# Reshaping a nanobody against a ParB-family partition protein

The binder covered a largely helical surface of a ParB/RepB/Spo0J family partition protein from *Spartinivicinus*. There, charged and hydrophobic side chains lay side by side, with a short loop nearby. The binder was a nanobody, with three variable loops, CDR1 to CDR3, on a conserved framework.

Target sequence: MNDIWKAVKRCKQLKEQGLSQADIAMRMKVSRAEVSHLSRFDQLHPKVKALLDKYTLPAAHLRELVTVKNIYQQMQLVKQAYIHDWSSRDLAGEIQLLEEIDTLAKWQTMKDDQLGQKLSTLTGFTSVVKRGRRAKNSTNGGYVVLAFSNDEELEAIIKKLRKN

Starting nanobody: QVQLQESGGGLVQAGGSLRLSCAASGNIAGRNPVGWYRQAPGKEREFVAGILLRGTTYYADSVKGRFTISRDNAKNTVYLQMNSLKPEDTAVYYCAVDPRRFYSGGDDGFYWGQGTQVTVSS

Backbone model:
Amino acid sequence: MNDIWKAVKRCKQLKEQGLSQADIAMRMKVSRAEVSHLSRFDQLHPKVKALLDKYTLPAAHLRELVTVKNIYQQMQLVKQAYIHDWSSRDLAGEIQLLEEIDTLAKWQTMKDDQLGQKLSTLTGFTSVVKRGRRAKNSTNGGYVVLAFSNDEELEAIIKKLRKN
Amino acid sequence: QVQLQESGGGLVQAGGSLRLSCAASGNIAGRNPVGWYRQAPGKEREFVAGILLRGTTYYADSVKGRFTISRDNAKNTVYLQMNSLKPEDTAVYYCAVDPRRFYSGGDDGFYWGQGTQVTVSS
Repeated sequence: MNDIWKAVKRCKQLKEQGLSQADIAMRMKVSRAEVSHLSRFDQLHPKVKALLDKYTLPAAHLRELVTVKNIYQQMQLVKQAYIHDWSSRDLAGEIQLLEEIDTLAKWQTMKDDQLGQKLSTLTGFTSVVKRGRRAKNSTNGGYVVLAFSNDEELEAIIKKLRKN
Repeated sequence: QVQLQESGGGLVQAGGSLRLSCAASGNIAGRNPVGWYRQAPGKEREFVAGILLRGTTYYADSVKGRFTISRDNAKNTVYLQMNSLKPEDTAVYYCAVDPRRFYSGGDDGFYWGQGTQVTVSS
């Protein structure tokens, strides 16, 4: 346990006594921004707090970590930052990389939805494009799914695919 | 508070060019991926182009080779250069930011601008 967690505990106690953030900042002789950070640190998931007891990181790292929504990514980041002796800037860069991967996935999903709509128009059947790793050793594989309501529609799909 | 302002839309003849701008409040465009999207009347909004913080770009197939997304970090602005415009490019164009580091809310997890109209005449 380090001095940052003593400050978090003190901030929590004062908040429970009904003091405003401004009053807490005055009492603790820190900025209002620091009181806000301490409050956010207190709200970390218990599993993350337990991990930080083992893999101790400075306040600057904690400020970056609280921005991560996924608890398991957060726990992995704690371990990696400690093991590799990352600066808080290195940690911020890794968090940004994770967020960019998520954004790329959103963009890919939107493109796949557009492809599904094109396929629906071309085939006359509700068509969906989905990504997955069902294609072995592929990170960019997927499925095309065509919906049919009865055997006649299924035969029509099969006939379209056999043309040419 | 995230604020995005698109500009540069208008009426242009087919084959022409336009450059759209997305100005973001604070340093939002310099700290987050930025995307351009479009929505034609009666159609769903579709992805057009995106730029990552490290400069990697990503394009919808329908615009690849004709549109170029870029970022000017000094101006905190993202641009969409649209060349060889076709009537099919007619739409309201939106920029959007994925603010996941700031615990985003809102639709689809993006913050959206108000949009700018692009009309390409035959």

All structures and binding outcomes below were computed, not measured. Residues are numbered sequentially along each chain, not by an antibody scheme. Each mutant was built on, and compared with, the best design so far, called the baseline.

## 1. Y103L

The binder's Tyr103, in CDR3, rested against the target's Thr67 and Lys69. In the prediction, Y103L appeared to have no effect on binding, and it was not kept. Leucine reached only Thr67, and the binder's Arg101 lost bonds to the target's Glu64 and Glu99. These contacts were apparently dispensable at this stage.

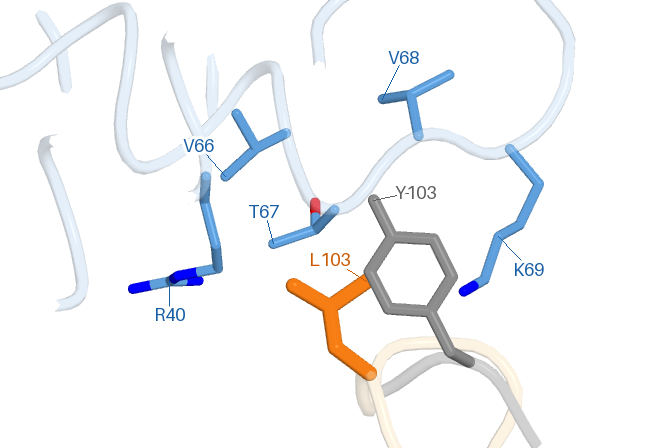
Y103L beside the target's Thr67 and Lys69, with the old side chain gray, the new one orange and target residues blue. Each close-up shows one of several predicted models, with close polar atoms joined by dashes; the text counts only contacts that most of the models share.

## 2. R54S

Arg54, in the binder's CDR2, formed a salt bridge with the target's Glu100. The R54S mutant looked like an improvement in predicted binding and became the baseline. Serine hydrogen-bonded to Glu100 through both side chain and backbone. The binder shifted, giving up CDR3 salt bridges but gaining packing against the target's Thr103, Thr67 and Gln73. The shorter side chain may have allowed a snugger fit.

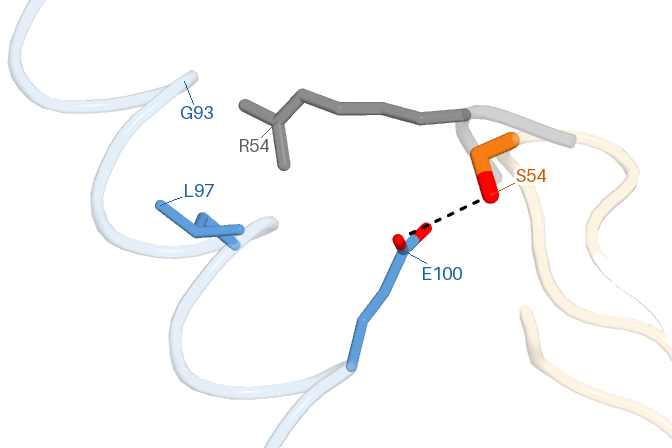
R54S near the target's Leu97 and Glu100.

## 3. L53V + Y58D

In CDR2, Leu53 touched the target's Gln96, while Tyr58 lay against its Leu104, Trp107, Gln108 and Lys111, hydrogen-bonding to Gln108. The double mutant was predicted to gain affinity, and both swaps were carried forward.

Val53 still touched Gln96 and made a backbone hydrogen bond to the target's Glu100. Asp58 packed against Trp107 and formed a salt bridge with Lys111, replacing one from the binder's Asp61. That charge pairing plausibly helped, but neither swap was tested alone.

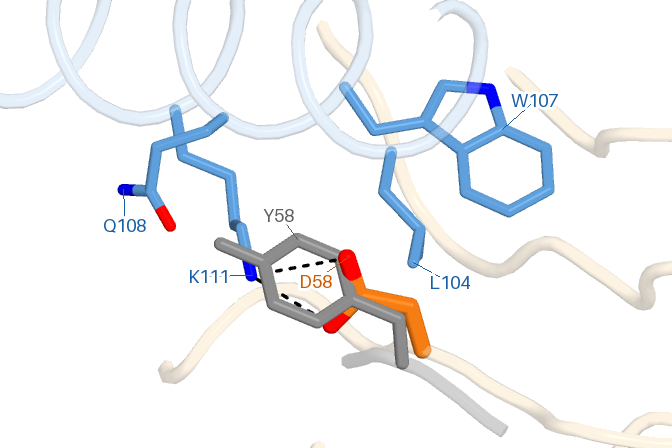
Y58D among the target's Leu104, Trp107, Gln108 and Lys111.

## 4. F102L + F110I

In CDR3, Phe102 only grazed the target's Lys69, and Phe110 leaned on its Lys106. From the model, one would expect this mutant to bind more tightly, and it became the baseline.

Leu102 nestled among the target's Val68, Gln73, Leu98, Glu99 and Asp102, whereas Ile110 made no lasting contact. The binder's Arg101 gained a hydrogen bond to the target's Thr67, and the binder's Asp98 lost its bonds to the target's Thr103 and Lys106. A branched leucine may have fitted where a flat ring could not, although the two swaps were never separated.

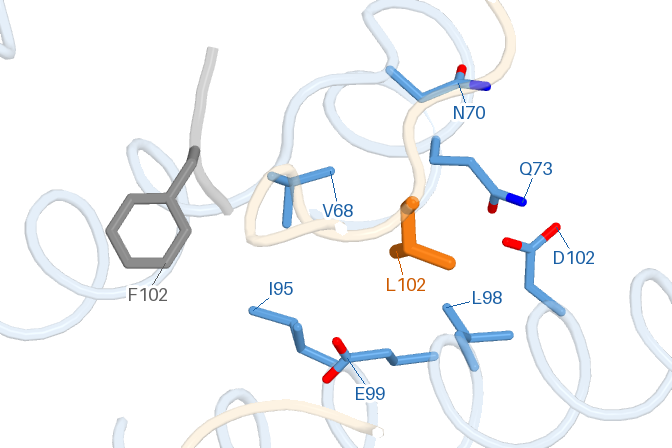
F102L near the target's Val68, Gln73, Leu98, Glu99 and Asp102, with the old binder laid onto the new pose.

## 5. S54D + Y59E

The binder's Ser54 hydrogen-bonded to the target's Glu100, and the backbone of its Tyr59 to the target's Lys111. Predicted recognition of the target was poorer in this mutant, which was dropped. Glu59 preserved the backbone bond, but Asp54 put a negative charge beside Glu100, and CDR3 lost contacts along the target's Thr67 to Lys69. Repulsion was a likely cause, though Y59E may have contributed.

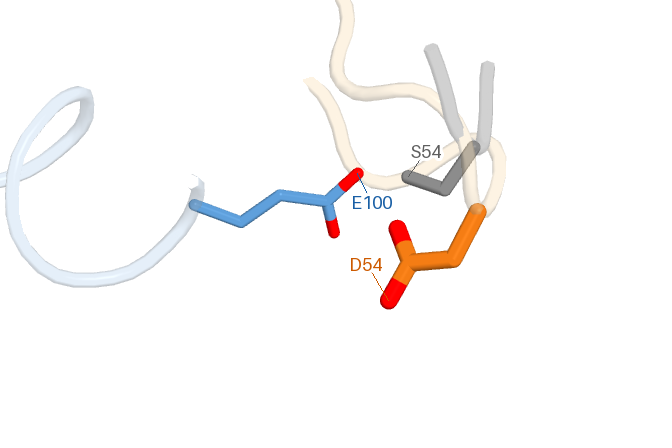
S54D beside the target's Glu100.

## 6. I51M

Ile51, in CDR2, made only glancing contact with the target's Trp107. Were the binder to take on I51M, the predicted result would be a loss of binding, so isoleucine stayed. Methionine added no contact, and the binder's framework residue Tyr37 lost its hydrogen bond to Trp107. The effect was perhaps indirect, through the way CDR2 was supported.

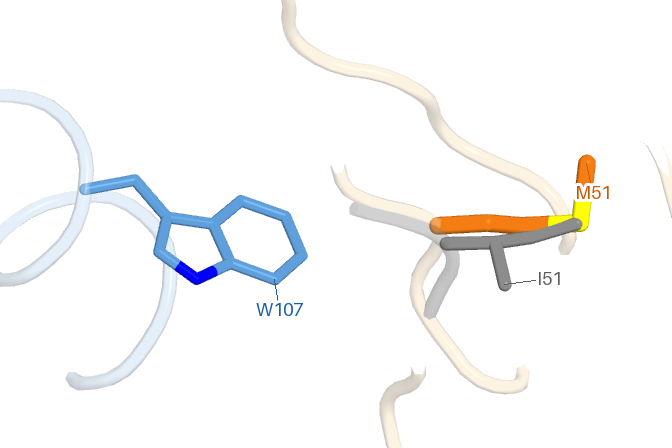
I51M near the target's Trp107.

## 7. G50F

The binder's Gly50, in CDR2, lay just within reach of the target's Trp107. G50F appeared to impair predicted binding severely and was rejected. No reliable bound arrangement emerged, so new contacts could not be read. The phenyl ring probably claimed space that the tryptophan needed.

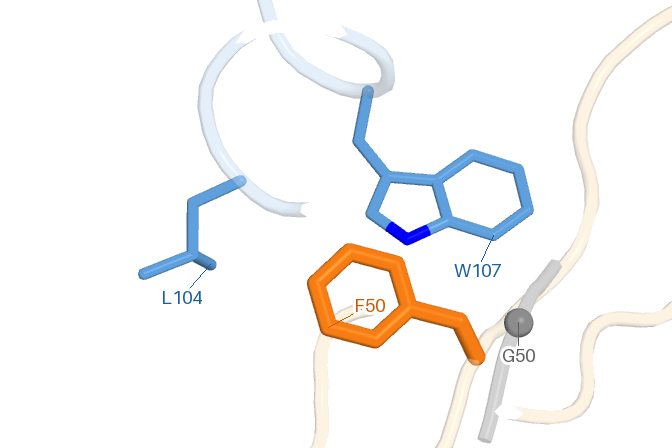
G50F near the target's Leu104 and Trp107.

## 8. G30S + S104D

Gly30, in CDR1, had no consistent contact with the target, and Ser104, in CDR3, brushed its Asn70. This mutant looked like a wash in the prediction, and the baseline stood. Ser30 stayed out of the interface, while Asp104 and the backbone of the binder's Leu102 hydrogen-bonded to Asn70. Such bonds may merely have replaced bonds to water.

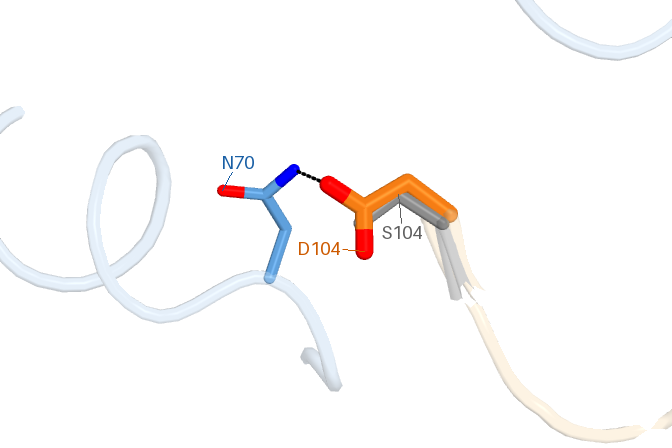
S104D beside the target's Asn70.

## 9. D58T

The binder's Asp58 packed against the target's Leu104 and Trp107 and paired with its Lys111. The D58T mutant was predicted to keep the baseline's affinity and was not adopted. Threonine lost Leu104, but still touched Trp107 and hydrogen-bonded to Lys111. A short, neutral polar partner for the lysine seemed to serve as well as a charged one.

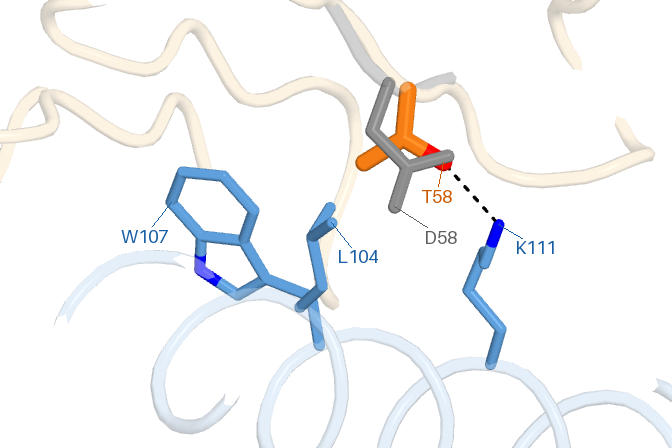
D58T with the target's Leu104, Trp107 and Lys111.

## 10. G50Q + I51F

The binder's Gly50 and Ile51 both skimmed the target's Trp107. One would expect this mutant, as modelled, to bind far more weakly, and it was discarded. The prediction did not settle on a dependable complex. Crowding at position 50 would agree with G50F, but position 51 had also been sensitive, so either swap could have been responsible.

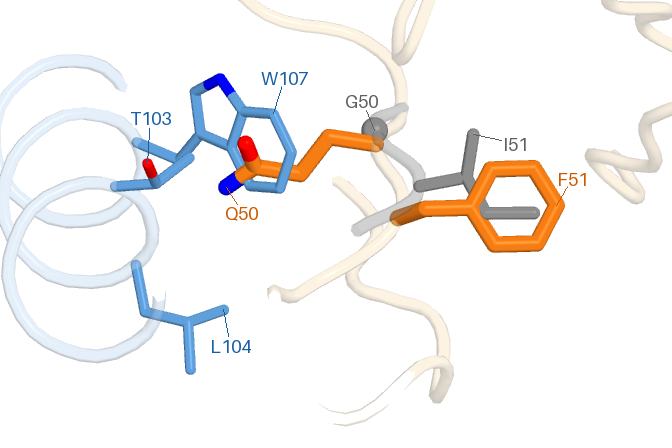
G50Q + I51F near the target's Thr103, Leu104 and Trp107, with the mutant laid onto the earlier design's pose.

## 11. D58K

This swap reversed the charge of the binder's Asp58, the salt-bridge partner of the target's Lys111. Predicted recognition was far poorer than in the baseline, and aspartate was retained.

Lys58 touched the target's Trp107 and hydrogen-bonded to its Gln108, but brought positive charge close to Lys111. Although the binder's Asp61 regained its bridge to that lysine, CDR3 lost contacts along the target's Thr67 to Lys69. Repulsion probably unsettled the wider interface.

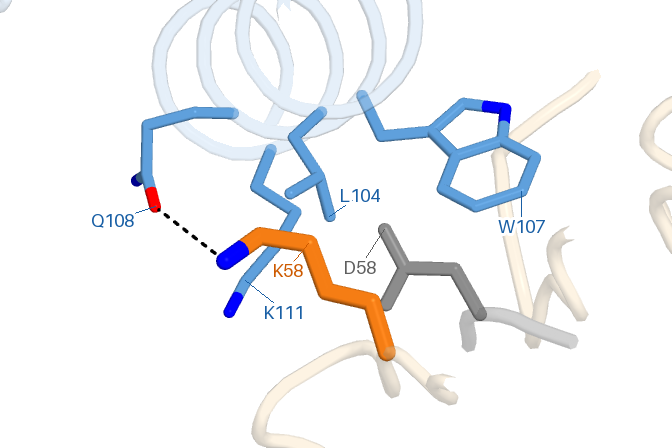
D58K among the target's Leu104, Trp107, Gln108 and Lys111.

## 12. D58G

Here the binder's Asp58 gave up the side chain that met the target's Leu104, Trp107 and Lys111. With D58G, the computed result was a loss of binding, and the swap was set aside. Glycine scarcely reached Trp107, and the binder's Pro33 and Tyr37 also lost hold of that ring. Avoiding repulsion was apparently not enough: position 58 seemed to need a side chain that engaged the target.

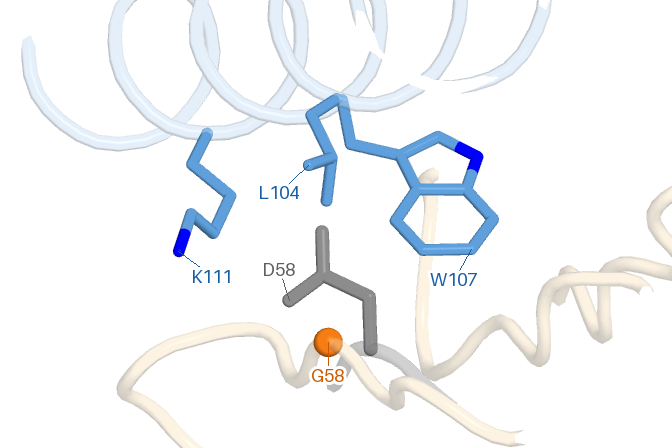
D58G near the target's Leu104, Trp107 and Lys111.

## 13. S54Y + D58H

The binder's Ser54 and Asp58 bonded to the target's Glu100 and Lys111, respectively. S54Y + D58H appeared to impair predicted binding greatly, and neither swap was kept. No trustworthy complex was obtained. Rings may have fitted poorly where short polar groups had served, but tyrosine had once been accommodated at position 58, so bulk there was not a sufficient explanation.

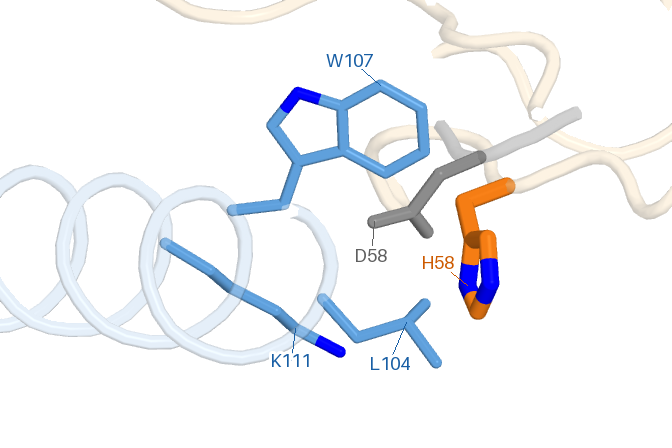
D58H beside the target's Leu104, Trp107 and Lys111.

## 14. G35H

Gly35, in the binder's CDR1, was in marginal contact with the target's Trp107. The G35H mutant looked like a step backward for predicted binding, and glycine remained. Histidine packed against Trp107, but the binder lost hydrogen bonds from Tyr37 to that ring and from the Tyr103 backbone to the target's Lys106. The added bulk may have pushed the tryptophan out of its favored position.

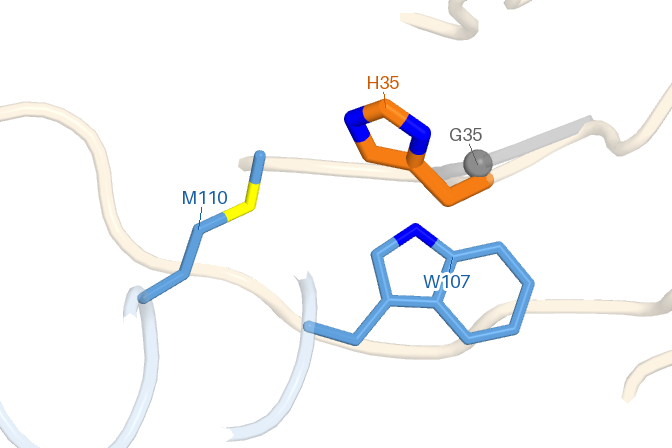
G35H near the target's Trp107 and Met110, with the old binder laid onto the new pose.

## 15. L52V

Leu52, in CDR2, lay across the target's Glu100, Thr103, Leu104 and Trp107. The L52V mutant was predicted to match the baseline's affinity and was not carried forward. Valine held these contacts except for Leu104, and the binder's Val53 picked up the target's Gln96. A slightly smaller hydrophobic side chain seemed sufficient.

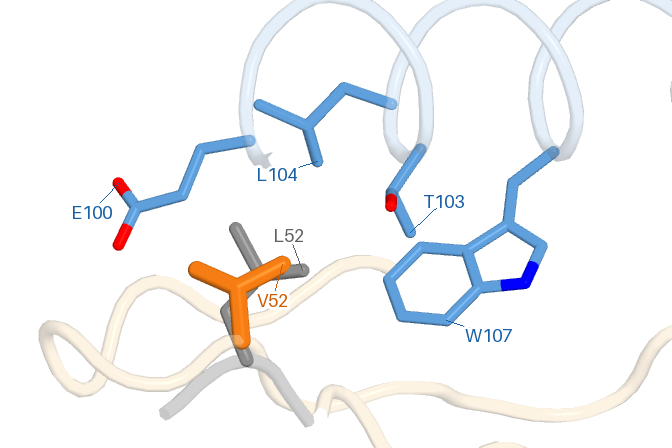
L52V against the target's Glu100, Thr103, Leu104 and Trp107.

## 16. S104Q

The binder's Ser104 lightly touched the target's Asn70. One would expect the S104Q mutant, from its model, to bind about as tightly, and the baseline was unchanged. Glutamine hydrogen-bonded to Asn70, as aspartate had, again suggesting that this bond was worth little.

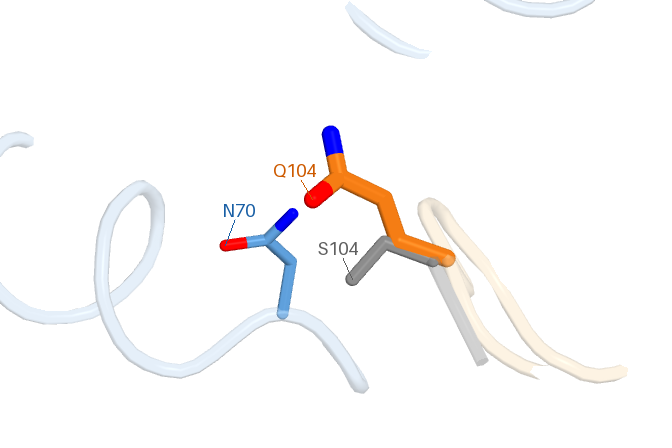
S104Q beside the target's Asn70.

## The final design and what the target favored

The best design was mutant 4, carrying L53V + R54S + Y58D + F102L + F110I. It was predicted to bind far better than the starting nanobody, although confidence in its interface was only moderate.

Final nanobody: QVQLQESGGGLVQAGGSLRLSCAASGNIAGRNPVGWYRQAPGKEREFVAGILVSGTTDYADSVKGRFTISRDNAKNTVYLQMNSLKPEDTAVYYCAVDPRRLYSGGDDGIYWGQGTQVTVSS

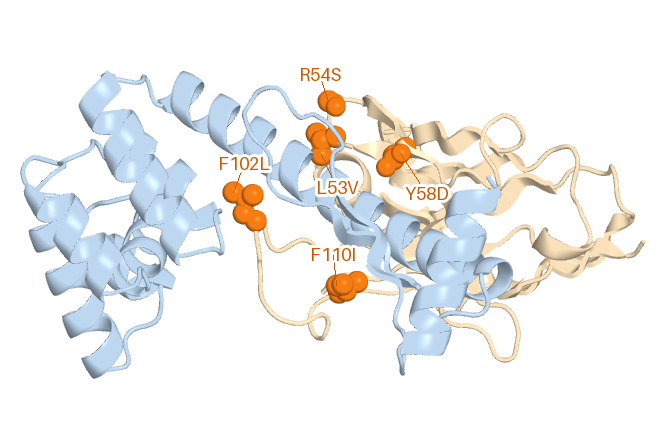
The final complex, with the target pale blue, the binder pale orange and side chains that differ from the start shown as orange spheres.

The predictions favored an interface built around the target's Trp107. The binder surrounded that ring with Pro33, Phe47 and Leu52, for which valine also served, and hydrogen-bonded to it through Tyr37. Glycine was preferred at binder positions 35 and 50, probably to leave room, and isoleucine at 51.

On either side, short polar side chains did well: serine at binder position 54 facing the target's Glu100, and aspartate or threonine at 58 facing its Lys111. In CDR3, the favored design used Arg101 to bond with the target's Thr67, Lys69 and Glu99, and an aliphatic Leu102 to pack between its Val68 and Leu98.

The predictions argued against crowding Trp107, stripping the side chain from binder position 58, or placing like charges beside the target's Lys111 and, less certainly, its Glu100. Extra hydrogen bonds to the target's Asn70 brought no predicted gain.